A phenylalanine on one of the target's helices marked this site, its ring within reach of a nanobody's first and second binding loops. The target was a Gcp-like domain-containing protein from the Parcubacteria group, possibly just one domain of it. All the structures and binding effects described here came from computer prediction, not from experiments at the bench.

Target sequence: MILCIDTTQKEKLEVRIYDSRREQSDMISVPFFCNESELLLKTIDDILKKNTLQKPQGIIVVKGATGRFSRIRLGVTITNALGFAWDVPVFGILQNEEIESAVHTISESAGFEAPVIPVYDKEPNVI

Starting nanobody: EVQLVESGGGLVQAGGSLRLSCVASGINIRDNMMAWYRQPPGNERDWVATIKKDKTREADSVKGRFTVSRDNAKNTLYLQMNSLEPEDTATYYCWDLSDSIWGQGTLVTVSS

Predicted complex (target, then binder):
């Protein structure tokens, strides 16, 4: 089971579970409000408990998008912290990339290696 | 102002050793997740090692030769590099993953 984190959408965060067949098996979508770090951590805990998981086998995060730096940083920082603590691989995708191919790629890794590096200026000129 | 400043790079013969330092100012790196990356000439940045608290992880290419460590009292991250090889030639960067801050880099050149 691969956990996928997207904090880059305009009004919501999304957390998803992908199975070994690279199919989405669950999703929680929550509107942004106060205490975004606590909101993301609670949402992750909720989806793992709902699926009877103590930890995922890996974490995918949207590491870059057009949008606010703080939201990209939120997802990436929490992904790196959890991946390191759980000793599971982490992988970053851009907003326009196919998540299913990333699920395949991360499934070949056994533990935490390189952390995800956020991409803040992936588009021509953010302003 | 918040900065990470790498130092300790230079020219060294193959088989030699260097110790890189990354001094933080304007922030406290105590227990932060910190990493070393390197950029060989004409190539992309490669991950070298990560440290959080007392746990470390190293890339396979440097495992057993490089050791990452931290001195919280000096607010400093270290990379001890032993048994250096010409392919270790790169600009070495430290990165504070917790605060998303990069250093400016220090050049290491390993001659044969």
């Amino acid at each position: 089971m691969i956990l996928c984190i997207d904090t880059t959408q305009k009004e919501k965060l999304e957390v998803r579970i992908y199975d070994s067949r690279r199919e989405q098996s669950d999703m929680i979508s929550v509107p942004f409000f106060c205490n975004e770090s606590e909101l993301l951590l609670k949402t992750i805990d909720d989806i793992l408990k709902k699926n009877t998981l103590q930890k995922p086998q890996g974490i995918i995060v949207v590491k870059g998008a057009t949008g606010r730096f703080s939201r990209i940083r939120l997802g990436v920082t929490i992904t790196n912290a959890l991946g390191f603590a759980w000793d599971v691989p982490v992988f970053g995708i851009l907003q326009n990339e196919e998540i299913e191919s990333a699920v395949h790629t991360i499934s070949e890794s056994a533990g935490f290696e390189a952390p995800v590096i956020p991409v803040y200026d992936k588009e021509p000129n953010v302003i | 102002e918040v900065q990470l400043v790498e130092s300790g790079g230079g020219l060294v013969q193959a088989g030699g050793s260097l110790r890189l330092s990354c001094v933080a100012s304007g922030i406290n790196i105590r227990d932060n997740m910190m990493a070393w990356y390197r950029q060989p000439p004409g190539n992309e940045r490669d991950w070298v090692a990560t440290i959080k608290k007392d746990k470390t992880r190293e890339a396979d290419s440097v495992k057993g030769r490089f050791t990452v460590s931290r001195d919280n009292a000096k607010n400093t991250l270290y990379l001890q590099m032993n048994s250096l090889e010409p392919e270790d030639t790169a600009t070495y960067y430290c990165w504070d993953l917790s605060d998303s801050i990069w250093g400016q880099g220090t050049l290491v050149t390993v001659s044969s």

Numbering ran sequentially along each chain, without any antibody scheme. That phenylalanine was the target's Phe84, with Asp87 nearby and a loop stretch from Phe112 to Pro118 alongside. Each step edited the nanobody and was compared with the current lead, initially the starting design.

## Step 1: Position 55

The edit was Lys55 to Tyr, in CDR2, where the lysine lay against the target's Phe84. The variant was predicted to bind worse. It had no reliable placement, so the cause was unclear, but offering Phe84 an aromatic neighbour did not help.

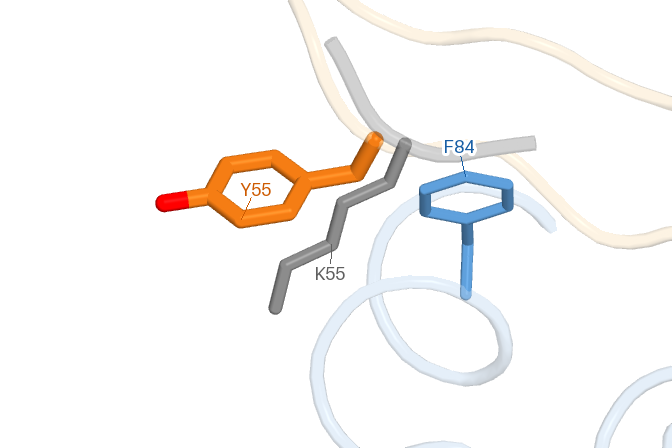
Lys55 to Tyr beside the target's Phe84, with the old side chain gray, the new one orange and target residues blue. The close-ups each come from a single predicted structure, whose polar contacts are dashed; a bond that most other predictions lack is treated as absent in the text.

## Step 2: Position 57

Arg57 to Glu changed a CDR2 residue that formed a salt bridge with the target's Asp87, hydrogen-bonded to the Phe84 backbone and touched Phe112. Predicted affinity was far lower. No dependable pose emerged, plausibly because one negative charge now faced another.

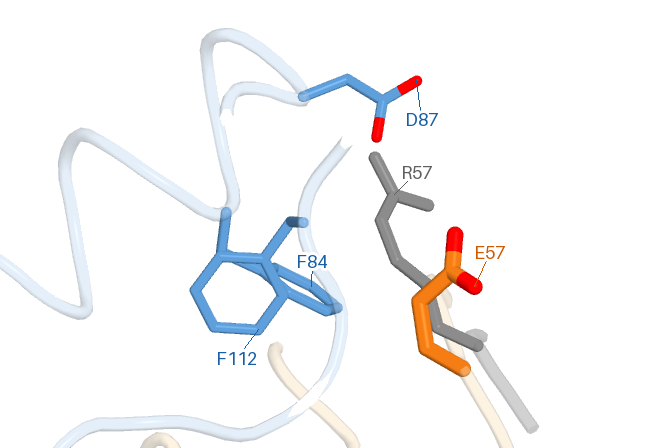
Arg57 to Glu, with the target's Phe84, Asp87 and Phe112.

## Step 3: Position 57 again

Arg57 to Ser put a small, neutral side chain in place of Asp87's partner. The calculation strongly disfavored it. The pose was again uncertain, suggesting that repulsion was not the whole story and that the arginine supplied something serine could not.

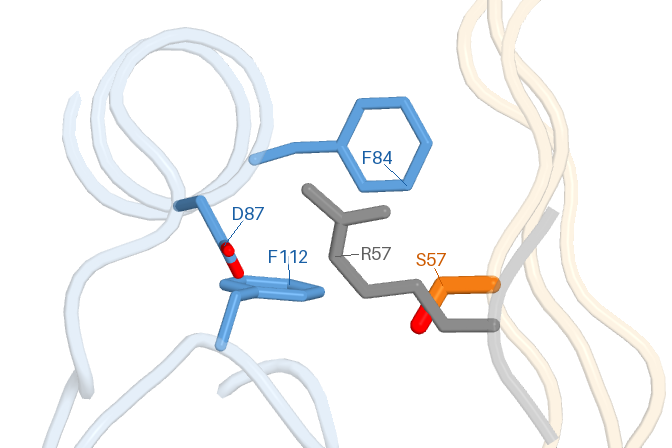
Arg57 to Ser near the target's Phe84, Asp87 and Phe112.

## Step 4: Position 97

In CDR3, Leu97 rested on the target's Asn80 and Pro115, and the edit was Leu97 to Arg. This was a much poorer predicted binder, with no trustworthy pose. A long, charged side chain may have fitted badly against the nonpolar proline ring.

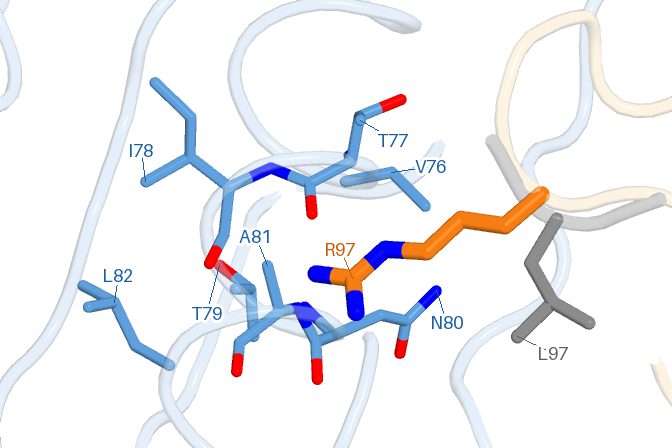
Leu97 to Arg, overlaid on the current lead's pose, with target residues Val76 through Leu82.

## Step 5: Position 50

Thr50 to Phe enlarged a CDR2 residue touching the target's Phe84. The result was predicted to bind far more weakly. The model could not place it with confidence; the ring may have been hard to accommodate among these particular neighbours.

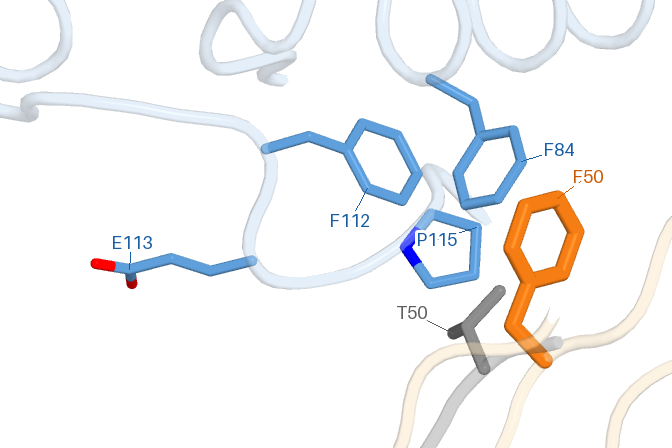
Thr50 to Phe, with the target's Phe84, Phe112, Glu113 and Pro115.

## Step 6: Positions 50, 55 and 95

This step combined Thr50 to Phe, Lys55 to Trp and Trp95 to Leu. The first two positions touched the target's Phe84, while Trp95, in CDR3, covered Pro115, Ile117 and Pro118. Predicted affinity was essentially unchanged, and the starting design remained the current lead.

The nanobody shifted. Both new rings met Phe84, Leu95 kept only Ile117, and the binder's Met33 and Lys52 left Phe84, while contacts appeared with the target's Thr77 and Tyr120. Phe50 was thus tolerable in this setting, though no single edit could be credited.

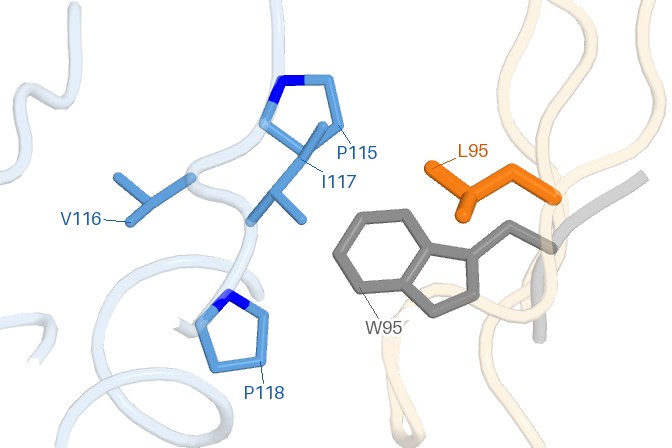
Trp95 to Leu beside target residues Pro115 through Pro118.

## Step 7: A branched side chain at 57

Arg57 to Ile exchanged the salt bridge partner of the target's Asp87 for a hydrophobic residue. The variant was predicted to bind much worse and found no convincing pose. Nonpolar bulk apparently could not substitute for positive charge.

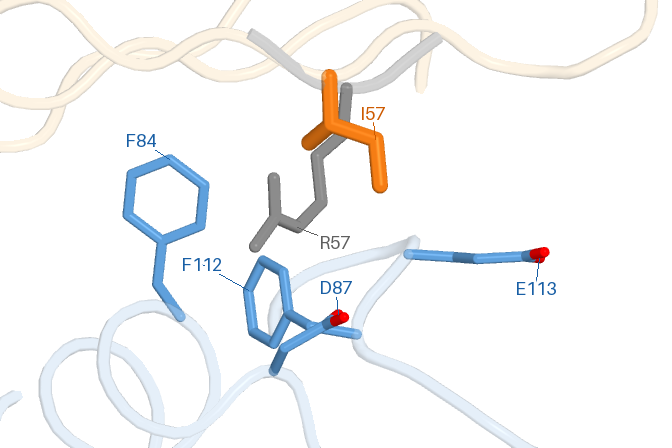
Arg57 to Ile, with the target's Phe84, Asp87, Phe112 and Glu113.

## Step 8: An amine at 57

Arg57 to Lys changed the charged group on the side chain that reached the target's Phe84, Asp87 and Phe112. The calculation favored it, and it became the current lead.

Lys57 kept the Asp87 salt bridge but gave up the other contacts, and the binder's Lys55 took over hydrogen bonding to the Phe84 backbone. Charge seemed to be the requirement, and the slimmer lysine may have left room for its neighbour.

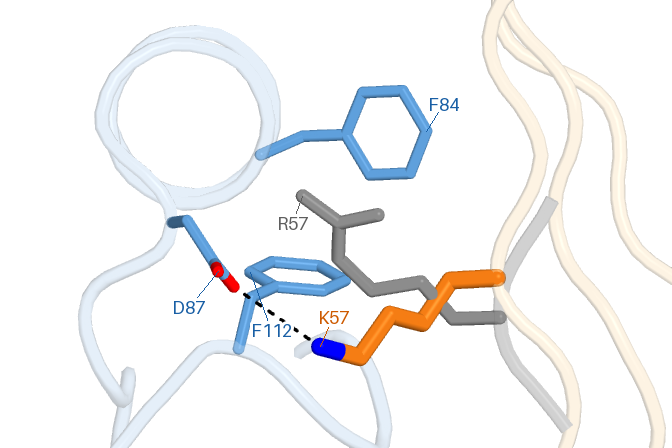
Arg57 to Lys near the target's Phe84, Asp87 and Phe112.

## Step 9: Position 98

Ser98 to Leu altered a CDR3 residue that only grazed the target's Thr77. Predicted affinity fell. Leu98 merely brushed Arg73 and Thr77, while the Lys55 hydrogen bond disappeared, along with the binder's Trp95 contact to Pro118 and Leu97 contact to Pro115. The leucine probably gained too little to offset those losses.

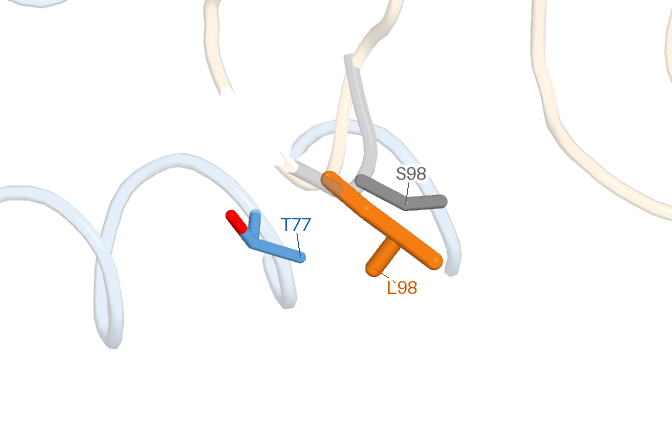
Ser98 to Leu beside the target's Thr77.

## Step 10: Position 52

Lys52, in CDR2, leaned on the target's Phe84, and the edit was Lys52 to Phe. The variant was predicted to bind about as well as the current lead and was not kept. Its ring reached both Ala81 and Phe84, but the Lys55 hydrogen bond and some packing on the target's Phe112 and Pro115 were lost, perhaps cancelling the gain.

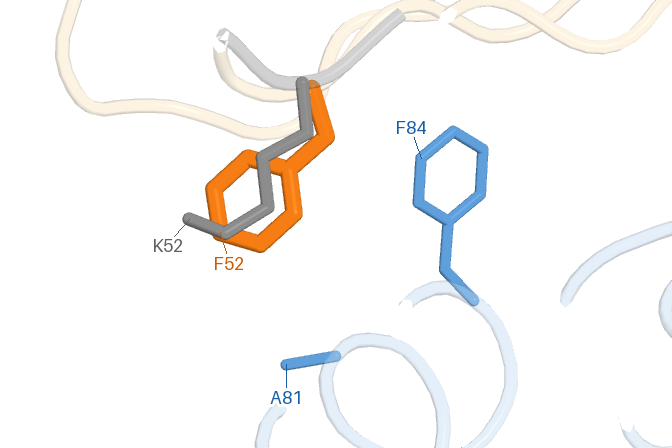
Lys52 to Phe, with the target's Ala81 and Phe84.

## Step 11: Position 98 again

Ser98 to Tyr placed a ring where the serine had skimmed the target's Thr77. The calculation showed no real preference, so the current lead stood. Tyr98 settled against Arg73, but packing elsewhere on the target's Phe112, Pro115 and Pro118 slipped. Unlike leucine, it preserved the Lys55 hydrogen bond and made a firm contact, which may explain why it broke even.

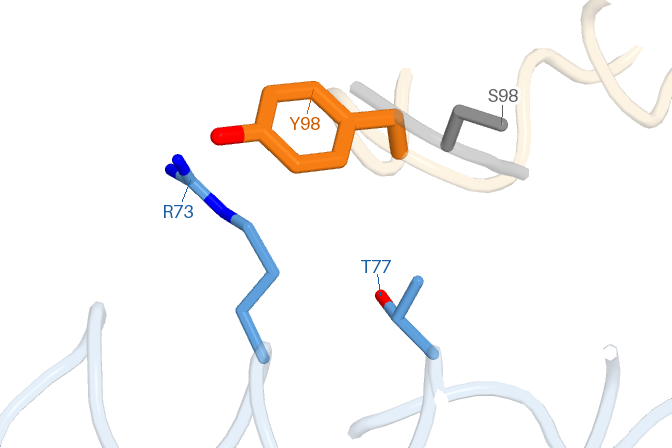
Ser98 to Tyr near the target's Arg73 and Thr77.

## Step 12: Positions 33, 97 and 99

Met33 to Gln, Leu97 to Trp and Asp99 to Trp came together. Met33, in CDR1, had touched the target's Asn80, Phe84 and Phe112; Leu97 had met Asn80 and Pro115; Asp99 had hardly reached Arg73. The combination was heavily disfavored by the calculation. No reliable pose remained, and lost hydrophobic packing could not be distinguished from added bulk as the cause.

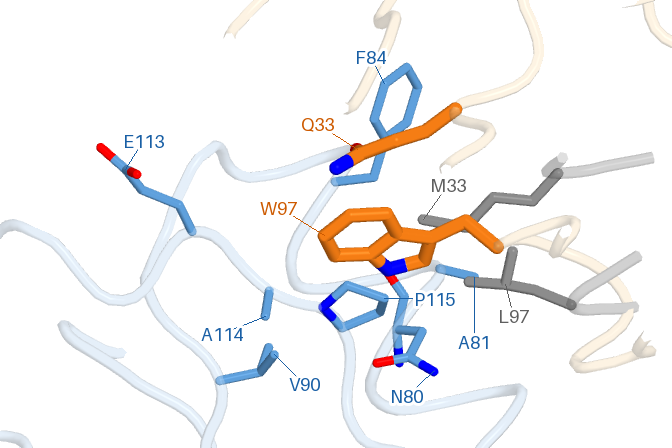
Leu97 to Trp and Met33 to Gln, with target residues including Asn80, Phe84 and Pro115.

## Step 13: Positions 52, 55 and 57

The edits were Lys52 to Tyr, Lys55 to Gln and Lys57 to Tyr. The first two lysines flanked the target's Phe84, with Lys55 bonded to its backbone, and the third paired with Asp87. Predicted affinity dropped steeply, and the placement became uncertain. Losing the charge at 57 was a likely contributor, though it was not isolated here.

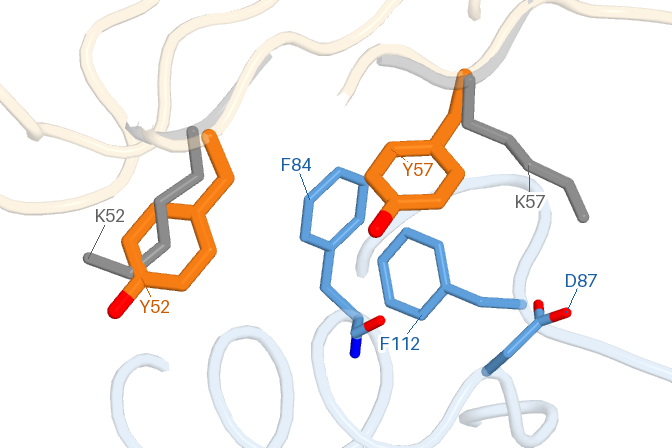
Lys57 to Tyr and Lys52 to Tyr, overlaid on the current lead's pose, with the target's Phe84, Asp87 and Phe112.

## Step 14: Positions 55, 57 and 98

Lys55 to Arg, Lys57 to Met and Ser98 to Gln altered the backbone bond to the target's Phe84, the Asp87 salt bridge and a faint Thr77 contact, respectively. This made a far poorer predicted binder, without a credible pose. Methionine resembles lysine in length but lacks its charge, for which Arg55 apparently did not compensate; the other edits may also have hurt.

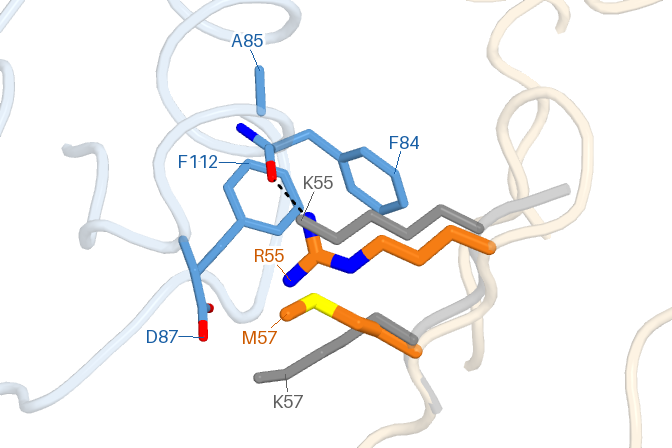
Lys55 to Arg and Lys57 to Met, with the target's Phe84, Ala85, Asp87 and Phe112.

## Step 15: Positions 56, 99 and 100

Thr56 to Val, Asp99 to Asn and Ser100 to Phe all changed marginal contacts. Thr56 had brushed the target's Phe84, Asp99 its Arg73, and Ser100 its Arg73, Pro118, Tyr120 and Pro124. The variant was predicted to bind more tightly, and all three edits entered the current lead.

Phe100, in CDR3, nestled against Arg73, Val76 and Pro118. Val56 stayed peripheral, Asn99 had no consistent contact, and Trp95 let go of Pro115. The ring's new packing was a plausible explanation, but the edits were never separated.

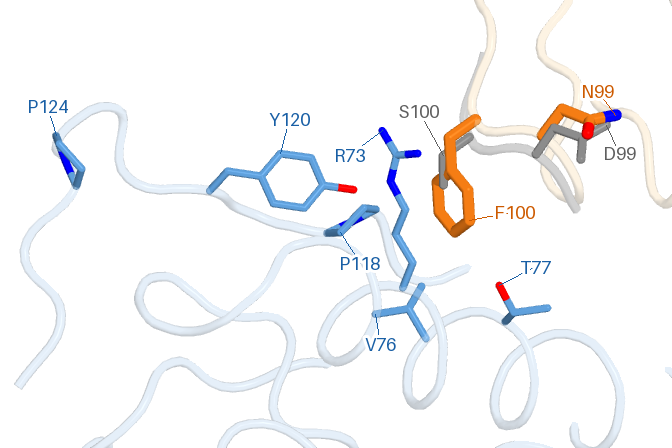
Ser100 to Phe and Asp99 to Asn, with target residues including Arg73, Val76 and Pro118.

## Step 16: Position 95

Trp95 to Leu was now made alone, where the tryptophan touched the target's Ile117 and Pro118. Predicted affinity was much higher, and the edit was kept.

Leu95 held only Ile117, the binder's Phe100 gained Ile117 as well, and Leu97 left Asn80. The smaller side chain may have let Phe100 seat more fully, an arrangement unavailable in step 6, when position 100 was serine.

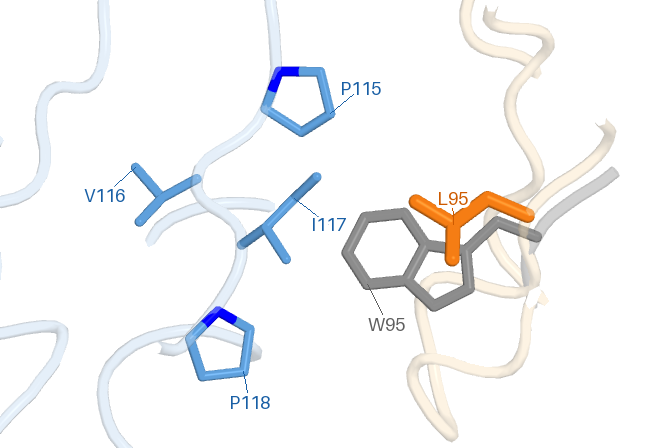
Trp95 to Leu beside the target's Pro115, Val116, Ile117 and Pro118.

## What the predictions favored

The best design came from step 16 and carried Thr56 to Val, Arg57 to Lys, Trp95 to Leu, Asp99 to Asn and Ser100 to Phe. It was predicted to bind far better than the start, with a confidently modelled interface.

Final nanobody: EVQLVESGGGLVQAGGSLRLSCVASGINIRDNMMAWYRQPPGNERDWVATIKKDKVKEADSVKGRFTVSRDNAKNTLYLQMNSLEPEDTATYYCLDLSNFIWGQGTLVTVSS

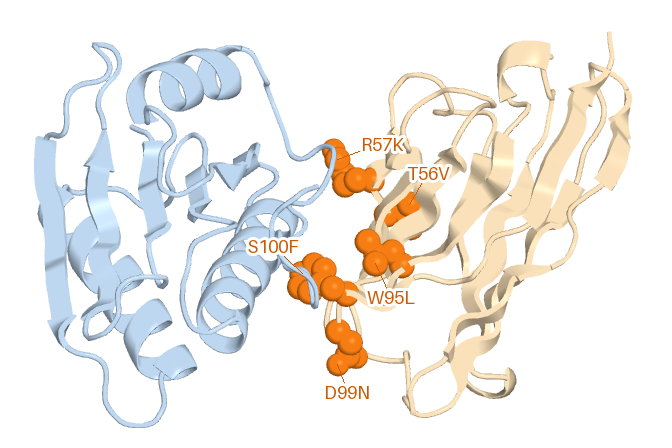
The final complex, with the target pale blue, the nanobody pale orange and side chains differing from the start as orange spheres.

The predictions favored a positive charge at binder position 57 facing the target's Asp87, with lysine preferred over arginine. Around Phe84 they favored retaining the binder's Met33, Thr50, Lys52 and Lys55, the last supplying a backbone hydrogen bond. Extra aromatic rings there at best broke even.

Along the target's Pro115, Ile117 and Pro118, the calculations favored fitted hydrophobic side chains: leucines at 95 and 97, and a phenylalanine at 100 that also reached Arg73 and Val76. The framework residues Tyr37, Trp47 and Trp102 supported this face but were never varied, nor was Asp60, which sat near the target's like-charged Glu113.

The changes to avoid, by these predictions, were a neutral or acidic residue at 57, arginine at 97, leucine at 98, and a lone edit to phenylalanine at 50 or tyrosine at 55.